Editing a nanobody against a bacterial DUF3718 domain-containing protein

The starting design was a 126-residue nanobody that met its target, a bacterial DUF3718 domain-containing protein, through all three CDR loops. Every structure and binding outcome here came from a prediction model, not from measurement.

Target sequence: MKIQHAFAALTLGCLSLGATAAMSPDVENKLIAVCKTGLSDSQVQFLSTMKEHRINETRVFPRLVCNGETFYDFAVSNGSNRTAERIARYLPGKVTIKDLAMNHADEMLYVEFDK

Starting nanobody: QVQLVESGGGLVQAGGSLRLSCAVSGRNSRPLATGWFRQAPGKEREFVATISASGKIKLYADSVKGRFTISRDTAKNMVFLQMNSLKIEDTALYYCAVATVVRGPYYTEPEDYDYWGQGTQVTVSS

Structure prediction before any mutation:
Amino acid sequence: MKIQHAFAALTLGCLSLGATAAMSPDVENKLIAVCKTGLSDSQVQFLSTMKEHRINETRVFPRLVCNGETFYDFAVSNGSNRTAERIARYLPGKVTIKDLAMNHADEMLYVEFDK
Amino acid sequence: QVQLVESGGGLVQAGGSLRLSCAVSGRNSRPLATGWFRQAPGKEREFVATISASGKIKLYADSVKGRFTISRDTAKNMVFLQMNSLKIEDTALYYCAVATVVRGPYYTEPEDYDYWGQGTQVTVSS
Repeated sequence: MKIQHAFAALTLGCLSLGATAAMSPDVENKLIAVCKTGLSDSQVQFLSTMKEHRINETRVFPRLVCNGETFYDFAVSNGSNRTAERIARYLPGKVTIKDLAMNHADEMLYVEFDK
Repeated sequence: QVQLVESGGGLVQAGGSLRLSCAVSGRNSRPLATGWFRQAPGKEREFVATISASGKIKLYADSVKGRFTISRDTAKNMVFLQMNSLKIEDTALYYCAVATVVRGPYYTEPEDYDYWGQGTQVTVSS
């Protein structure tokens, strides 16, 4: 099963470099930190995490999947409603399907972690 | 790559109930959300209900709140729509759909979904 396509190789299997969602431990840890901002409704934690890790919210938030949930859904599921509202500001709006489909198919970022 | 098959439609008297099922299969299926839409003759496809991957977040169209319930069985990779207190205006072709990418936070628009089933007919008689 193909998973996330990310920067660094997570596994050195026999698939081509572009076929697996391999990311470096550093990138993975940053994305986990971003996901964890969905566990509390702390605006300070949210903003400081994005600043500390230099997160490009517009590129990351639409692609991030936290323990099987979108980042937005993860925040809502954990009661972080103000954080979810901030996340929603970076999600794509009513744009053409053609434009979105060309940019999103290979770029979902999956991380798993203990809450 | 994702295949969706709806079932459970049919003819039912007003006030009655039906349960629709959506079986999801195929390689690399990772639904972020699954939804139900419906289309009556001469009308645009309209949102009915959506459920998140975890099953914890559910949204309903105002016209069906309190009468319809969406649920999922993750082990069987199935999503259900329990339709109670059916009205004549619920008559439509019902589609399930799956989103595998994020196009917004709510999944209430057809454009939010990238895989669709063939539809199952629900007809409510007086």

Residues are numbered sequentially along each chain, not by an antibody scheme. In CDR1, Arg30 lay against target Tyr110, and Leu32 against target Val65 and Thr70. In CDR2, Ser54 hydrogen-bonded to target Glu69, Ile57 rested on target Asp73 and Val76, and Lys56 met target Ser77, near the like-charged target Lys115. In CDR3, Val101 touched target Met108; Val102 met target Pro62, Thr70 and Leu91; Arg103 lay on target Leu100; and Pro105 sat against target Tyr72, Ala88 and Leu91.

Each trial edited the best nanobody so far, called the baseline, and was compared with it.

1. Gly104→Gln, in CDR3, appeared to compromise predicted binding severely. The glycine had only grazed target Leu91 and Pro92, and the variant could not be placed reliably. Glycine takes little room and permits unusual backbone angles, either of which this loop may have needed. The baseline stood.

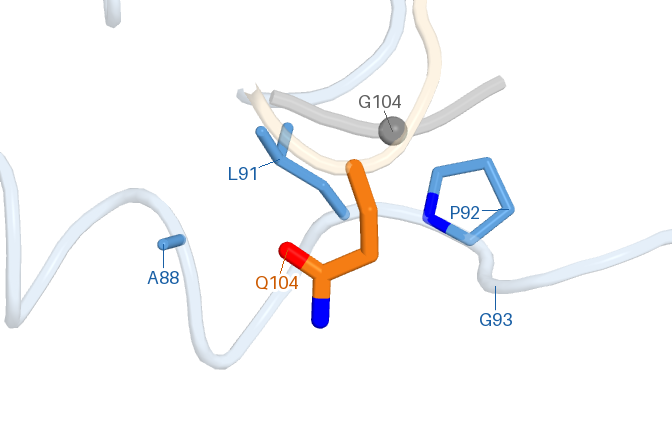
Gly104→Gln near target Ala88, Leu91, Pro92 and Gly93, with the old side chain gray, the new one orange and target residues blue. Each close-up shows one of several predicted models, with close polar atoms joined by dashes; the text counts only contacts that most of the models share.

2. After Tyr107→Val, in CDR3, modelled binding moved sharply downward. The tyrosine had made only light contact with target Thr70 and Asp73, yet the variant had no dependable pose. Such faint contacts do not explain the loss; perhaps the ring supported the loop's shape. The edit was dropped.

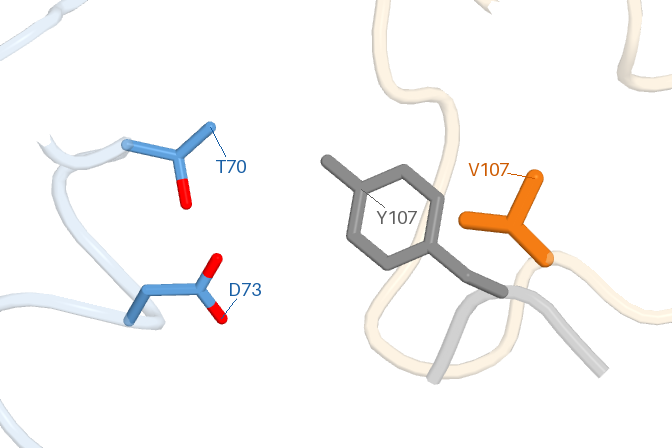
Tyr107→Val beside target Thr70 and Asp73.

3. The variant with Arg30→Tyr in CDR1 and Ser52→Tyr in CDR2 was predicted to have much lower affinity. Arg30 had leaned on target Tyr110 and Ser52 had brushed target Asp73, but now no clear binding position emerged. A ring replacing the small serine could have crowded the interface, though the two effects could not be separated. Neither edit was kept.

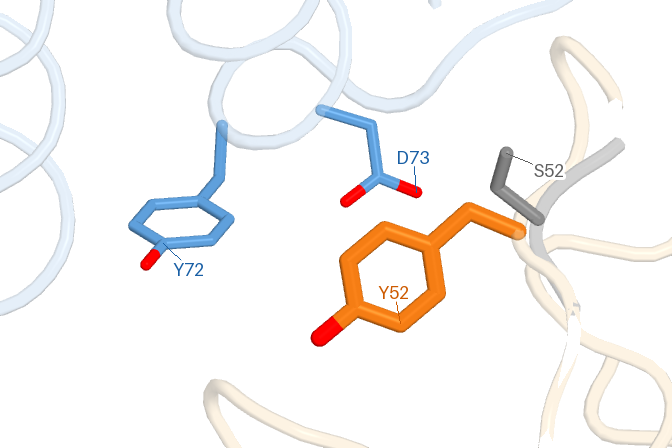
Ser52→Tyr near target Tyr72 and Asp73, with the variant laid onto the earlier design's pose.

4. Ile57→Phe, in CDR2, greatly destabilized the computed complex. Isoleucine had fitted against Asp73 and Val76 on a target helix, whereas the phenylalanine variant found no convincing placement. Both residues are hydrophobic, so size or shape was the likelier problem. Ile57 stayed.

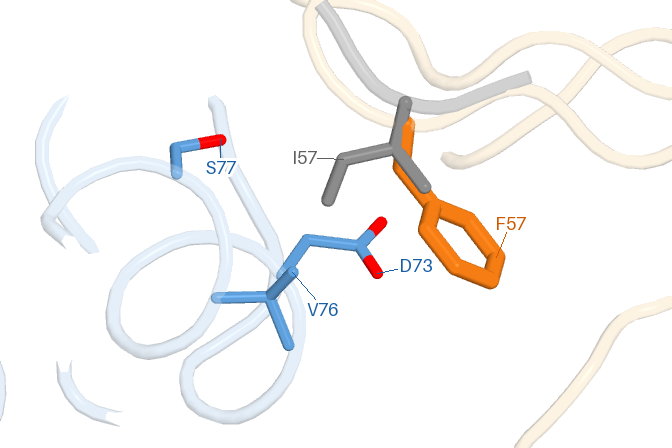
Ile57→Phe near target Asp73, Val76 and Ser77, with the variant laid onto the earlier design's pose.

5. Leu32→Gln, in CDR1, produced far weaker predicted binding. Leucine had covered target Val65 and Thr70; with glutamine, the pose became uncertain. An amide of similar size probably suited this patch poorly, since burying it costs hydrogen bonds to water. The baseline was retained.

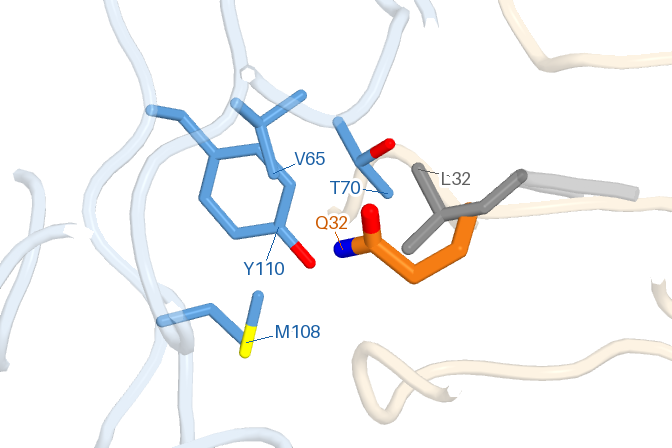
Leu32→Gln near target Val65, Thr70, Met108 and Tyr110.

6. Arg103→Phe, in CDR3, was in a word neutral for predicted binding. Arginine had lain along target Leu100, while phenylalanine merely skimmed target Pro92 and Gly93. Neither the positive charge nor the original contact seemed essential in this design. With no gain, the edit was not adopted.

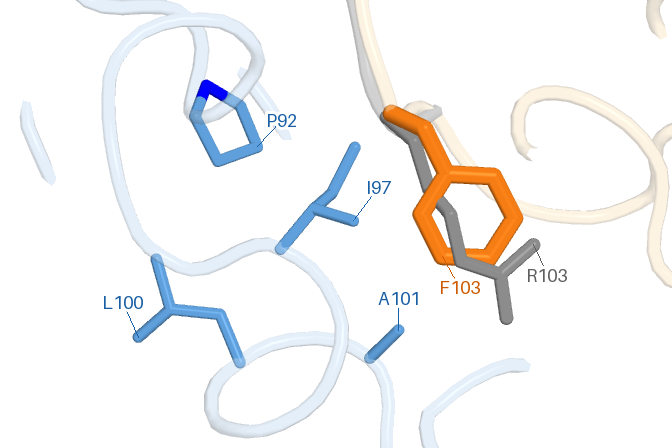
Arg103→Phe near target Pro92, Ile97, Leu100 and Ala101.

7. Ile57→Asp in CDR2, together with Gly104→Pro in CDR3, appeared to damage modelled binding badly. No trustworthy pose remained. The first edit put a negative charge where isoleucine had met target Asp73 and Val76, and the second stiffened the backbone beside target Leu91 and Pro92. Either could have been responsible, and both were discarded.

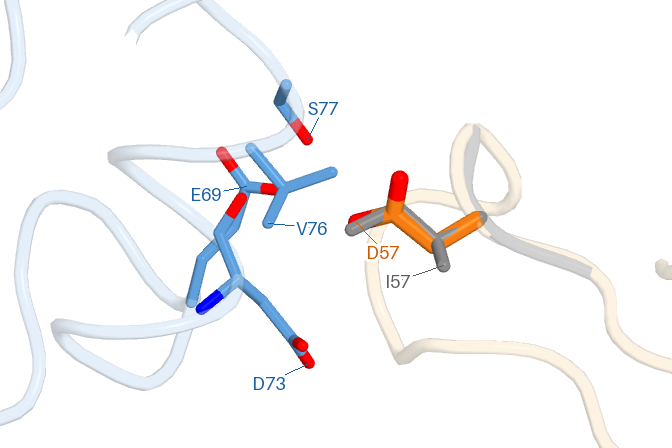
Ile57→Asp near target Glu69, Asp73, Val76 and Ser77, with the variant laid onto the earlier design's pose.

8. With Ser52→Ala and Ser54→Arg, both in CDR2, predicted binding fell steeply. Alanine grazed target Asp73 much as serine had. Arg54 lay against target Gly68 and Glu69 and hydrogen-bonded to the backbone of target Asn67, but Ser54's hydrogen bond to Glu69 was gone. That loss may have mattered, although neither edit was tested alone. The baseline held.

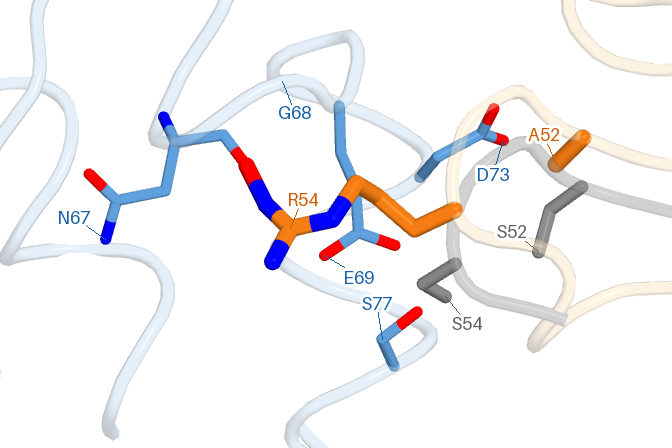
Ser54→Arg and Ser52→Ala near target Asn67, Gly68, Glu69, Asp73 and Ser77.

9. Glu111→Leu, in CDR3, was predicted to enhance affinity. Glutamate had made no lasting contact, whereas leucine settled against target Val95, Thr96, Ile97 and Leu100. This largely nonpolar loop plausibly welcomed a side chain that could bury its surface without burying a charge. The variant became the baseline.

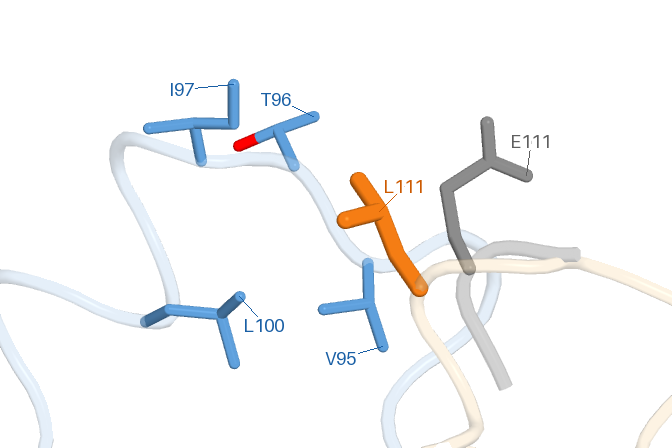
Glu111→Leu near target Val95, Thr96, Ile97 and Leu100.

10. Tyr107→Ser, in CDR3, strongly destabilized the modelled complex. The tyrosine's glancing contacts with target Thr70 and Asp73 again gave way to an unresolved pose. A small polar replacement had fared as poorly as a small nonpolar one, suggesting that the ring or its bulk mattered. Tyr107 remained.

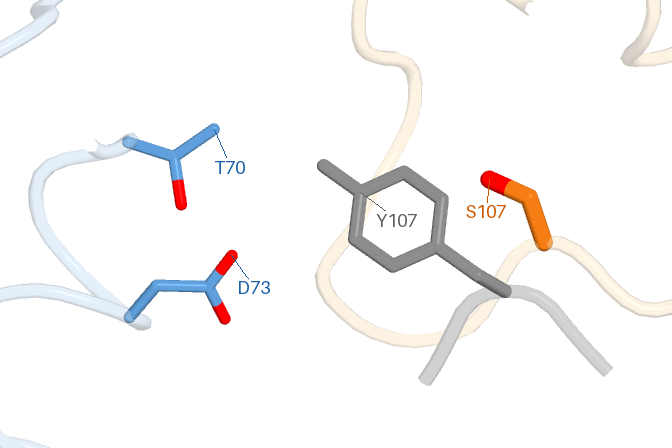
Tyr107→Ser beside target Thr70 and Asp73.

11. Thr100→Lys, in CDR3, gave weaker computed binding. Both residues only brushed target Met108 and Tyr110, but elsewhere binder Leu111 lost contact with target Ile97. The longer, charged side chain may have disturbed the loop, though the contacts left the cause unclear. The edit was set aside.

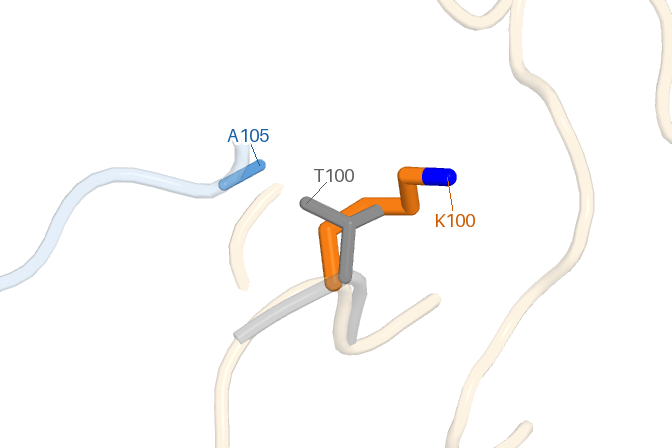
Thr100→Lys near target Ala105.

12. Ile57→Leu, in CDR2, came out far worse in the prediction. Leucine touched target Asp73 and Val76 just as isoleucine had, so the contacts offered no explanation. The two are isomers, but isoleucine branches at the beta carbon, next to the backbone, and this position may have depended on that shape. The baseline was unchanged.

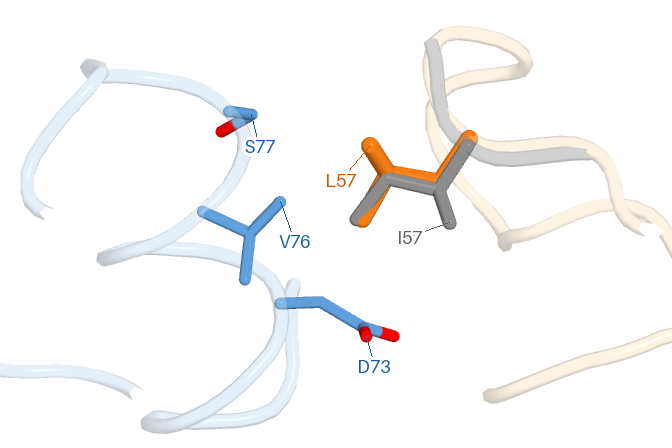
Ile57→Leu beside target Asp73, Val76 and Ser77.

13. Arg30→Trp in CDR1, paired with Arg103→Leu in CDR3, appeared to undermine predicted binding heavily. Tryptophan did not maintain Arg30's contact with target Tyr110. Leu103 kept target Leu100, left target Val95 and made a backbone-to-backbone hydrogen bond with target Gly93. The nanobody also shifted: its Val101 traded target Met108 for His104, its Leu32 left target Val65, and its Leu111 left target Val95. Binder Glu109 and Asp112 reached target Lys94, the latter through a salt bridge, but this apparently did not repay the lost hydrophobic packing. Position 103 had tolerated phenylalanine, which cast suspicion on Trp30 without isolating it. Both edits were rejected.

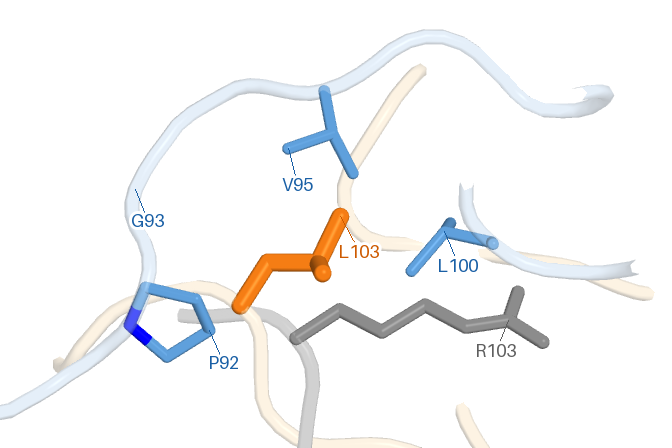
Arg103→Leu near target Pro92, Gly93, Val95 and Leu100.

14. After Val102→Ile, in CDR3, modelled binding moved upward. Isoleucine preserved valine's contacts with target Pro62, Thr70 and Leu91 and also reached target Arg63 and Met108. The extra carbon probably filled spare room while retaining beta branching. Binder Leu111 lost target Ile97 here too, so that contact was unlikely to be decisive. This variant became the baseline.

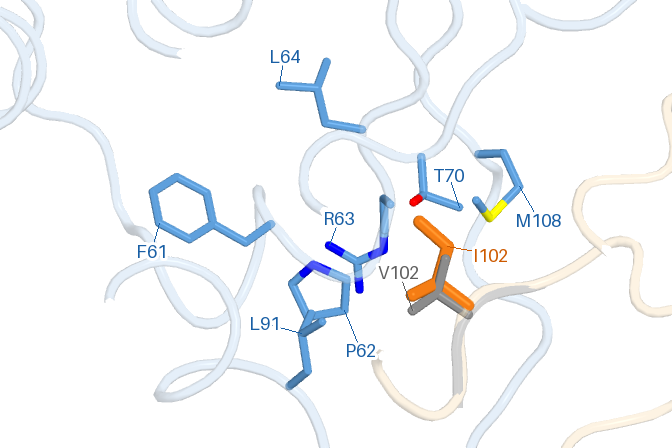
Val102→Ile among target Phe61, Pro62, Arg63, Leu64, Thr70, Leu91 and Met108.

15. Ile57→Val in CDR2, combined with Val101→Ala in CDR3, was predicted to raise affinity. Val57 held target Asp73 and Val76 and added Ser77, while Ala101 held target Met108 and added Asn103 and His104. Binder Ser52 now rested on target Asp73, binder Lys56 met target Ser77, and binder Arg103 hydrogen-bonded to the backbone of target Asn103, although binder Ile102 left target Leu91. Smaller side chains may have let the loops sit closer, and valine retained the branching that leucine and phenylalanine lacked. Neither edit could be credited alone, and both entered the baseline.

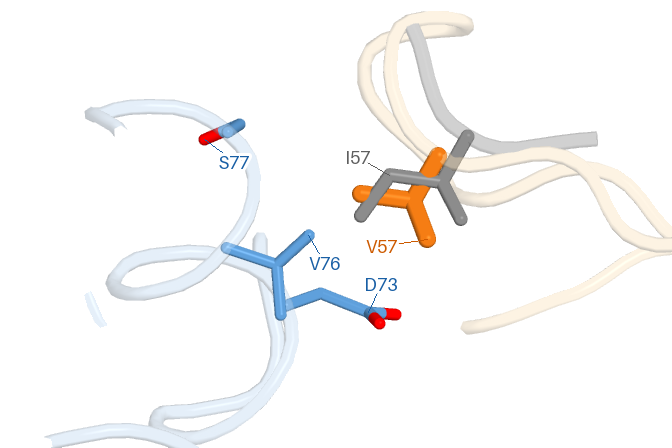
Ile57→Val beside target Asp73, Val76 and Ser77.

16. Tyr106→Phe, in CDR3, left the predicted stability of the complex about the same. Tyrosine had rested against target Tyr72, and phenylalanine touched it more lightly. The hydroxyl therefore seemed to contribute little. The baseline kept its tyrosine.

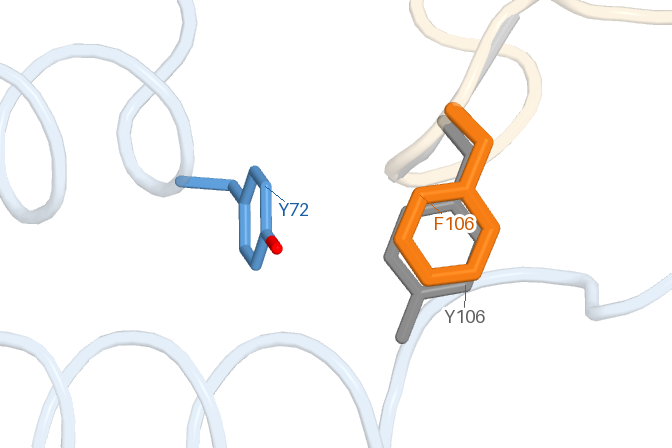
Tyr106→Phe beside target Tyr72.

The best design overall was that of trial 15, carrying Ile57→Val, Val101→Ala, Val102→Ile and Glu111→Leu. It was predicted to bind far better than the starting design, with a confidently modelled interface.

Final nanobody: QVQLVESGGGLVQAGGSLRLSCAVSGRNSRPLATGWFRQAPGKEREFVATISASGKVKLYADSVKGRFTISRDTAKNMVFLQMNSLKIEDTALYYCAVATAIRGPYYTEPLDYDYWGQGTQVTVSS

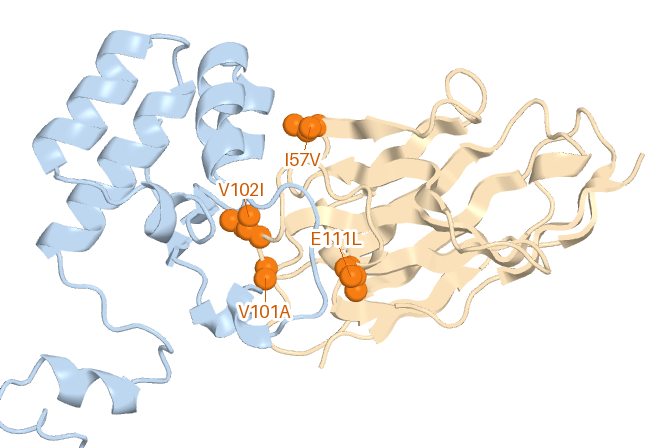
The whole final complex, with the target pale blue, the binder pale orange and side chains that differ from the start as orange spheres.

For this target, the predictions favored closely fitted nonpolar side chains. In CDR3, that meant isoleucine at 102 against target Pro62, Arg63, Thr70 and Met108, and leucine at 111 on target Val95 and Thr96. Binder Pro105, never edited, stayed against target Tyr72, Ala88 and Leu91. In CDR1, they favored leucine at 32 over target Val65 and Thr70. In CDR2, they favored a compact, beta-branched residue at 57 against target Asp73, Val76 and Ser77, with valine doing best in company with alanine at 101. Binder positions 103 and 106 each tolerated phenylalanine without gain.

The predictions also favored keeping binder Gly104 and Tyr107, despite their faint contacts, and more tentatively Arg30, Ser52 and Ser54, the last with its hydrogen bond to target Glu69. They weighed against glutamine at 32, leucine or phenylalanine at 57, lysine at 100 and small replacements at 107. On the weaker evidence of paired edits, they also discouraged aromatic rings at 30 or 52, arginine at 54, aspartate at 57 and proline at 104.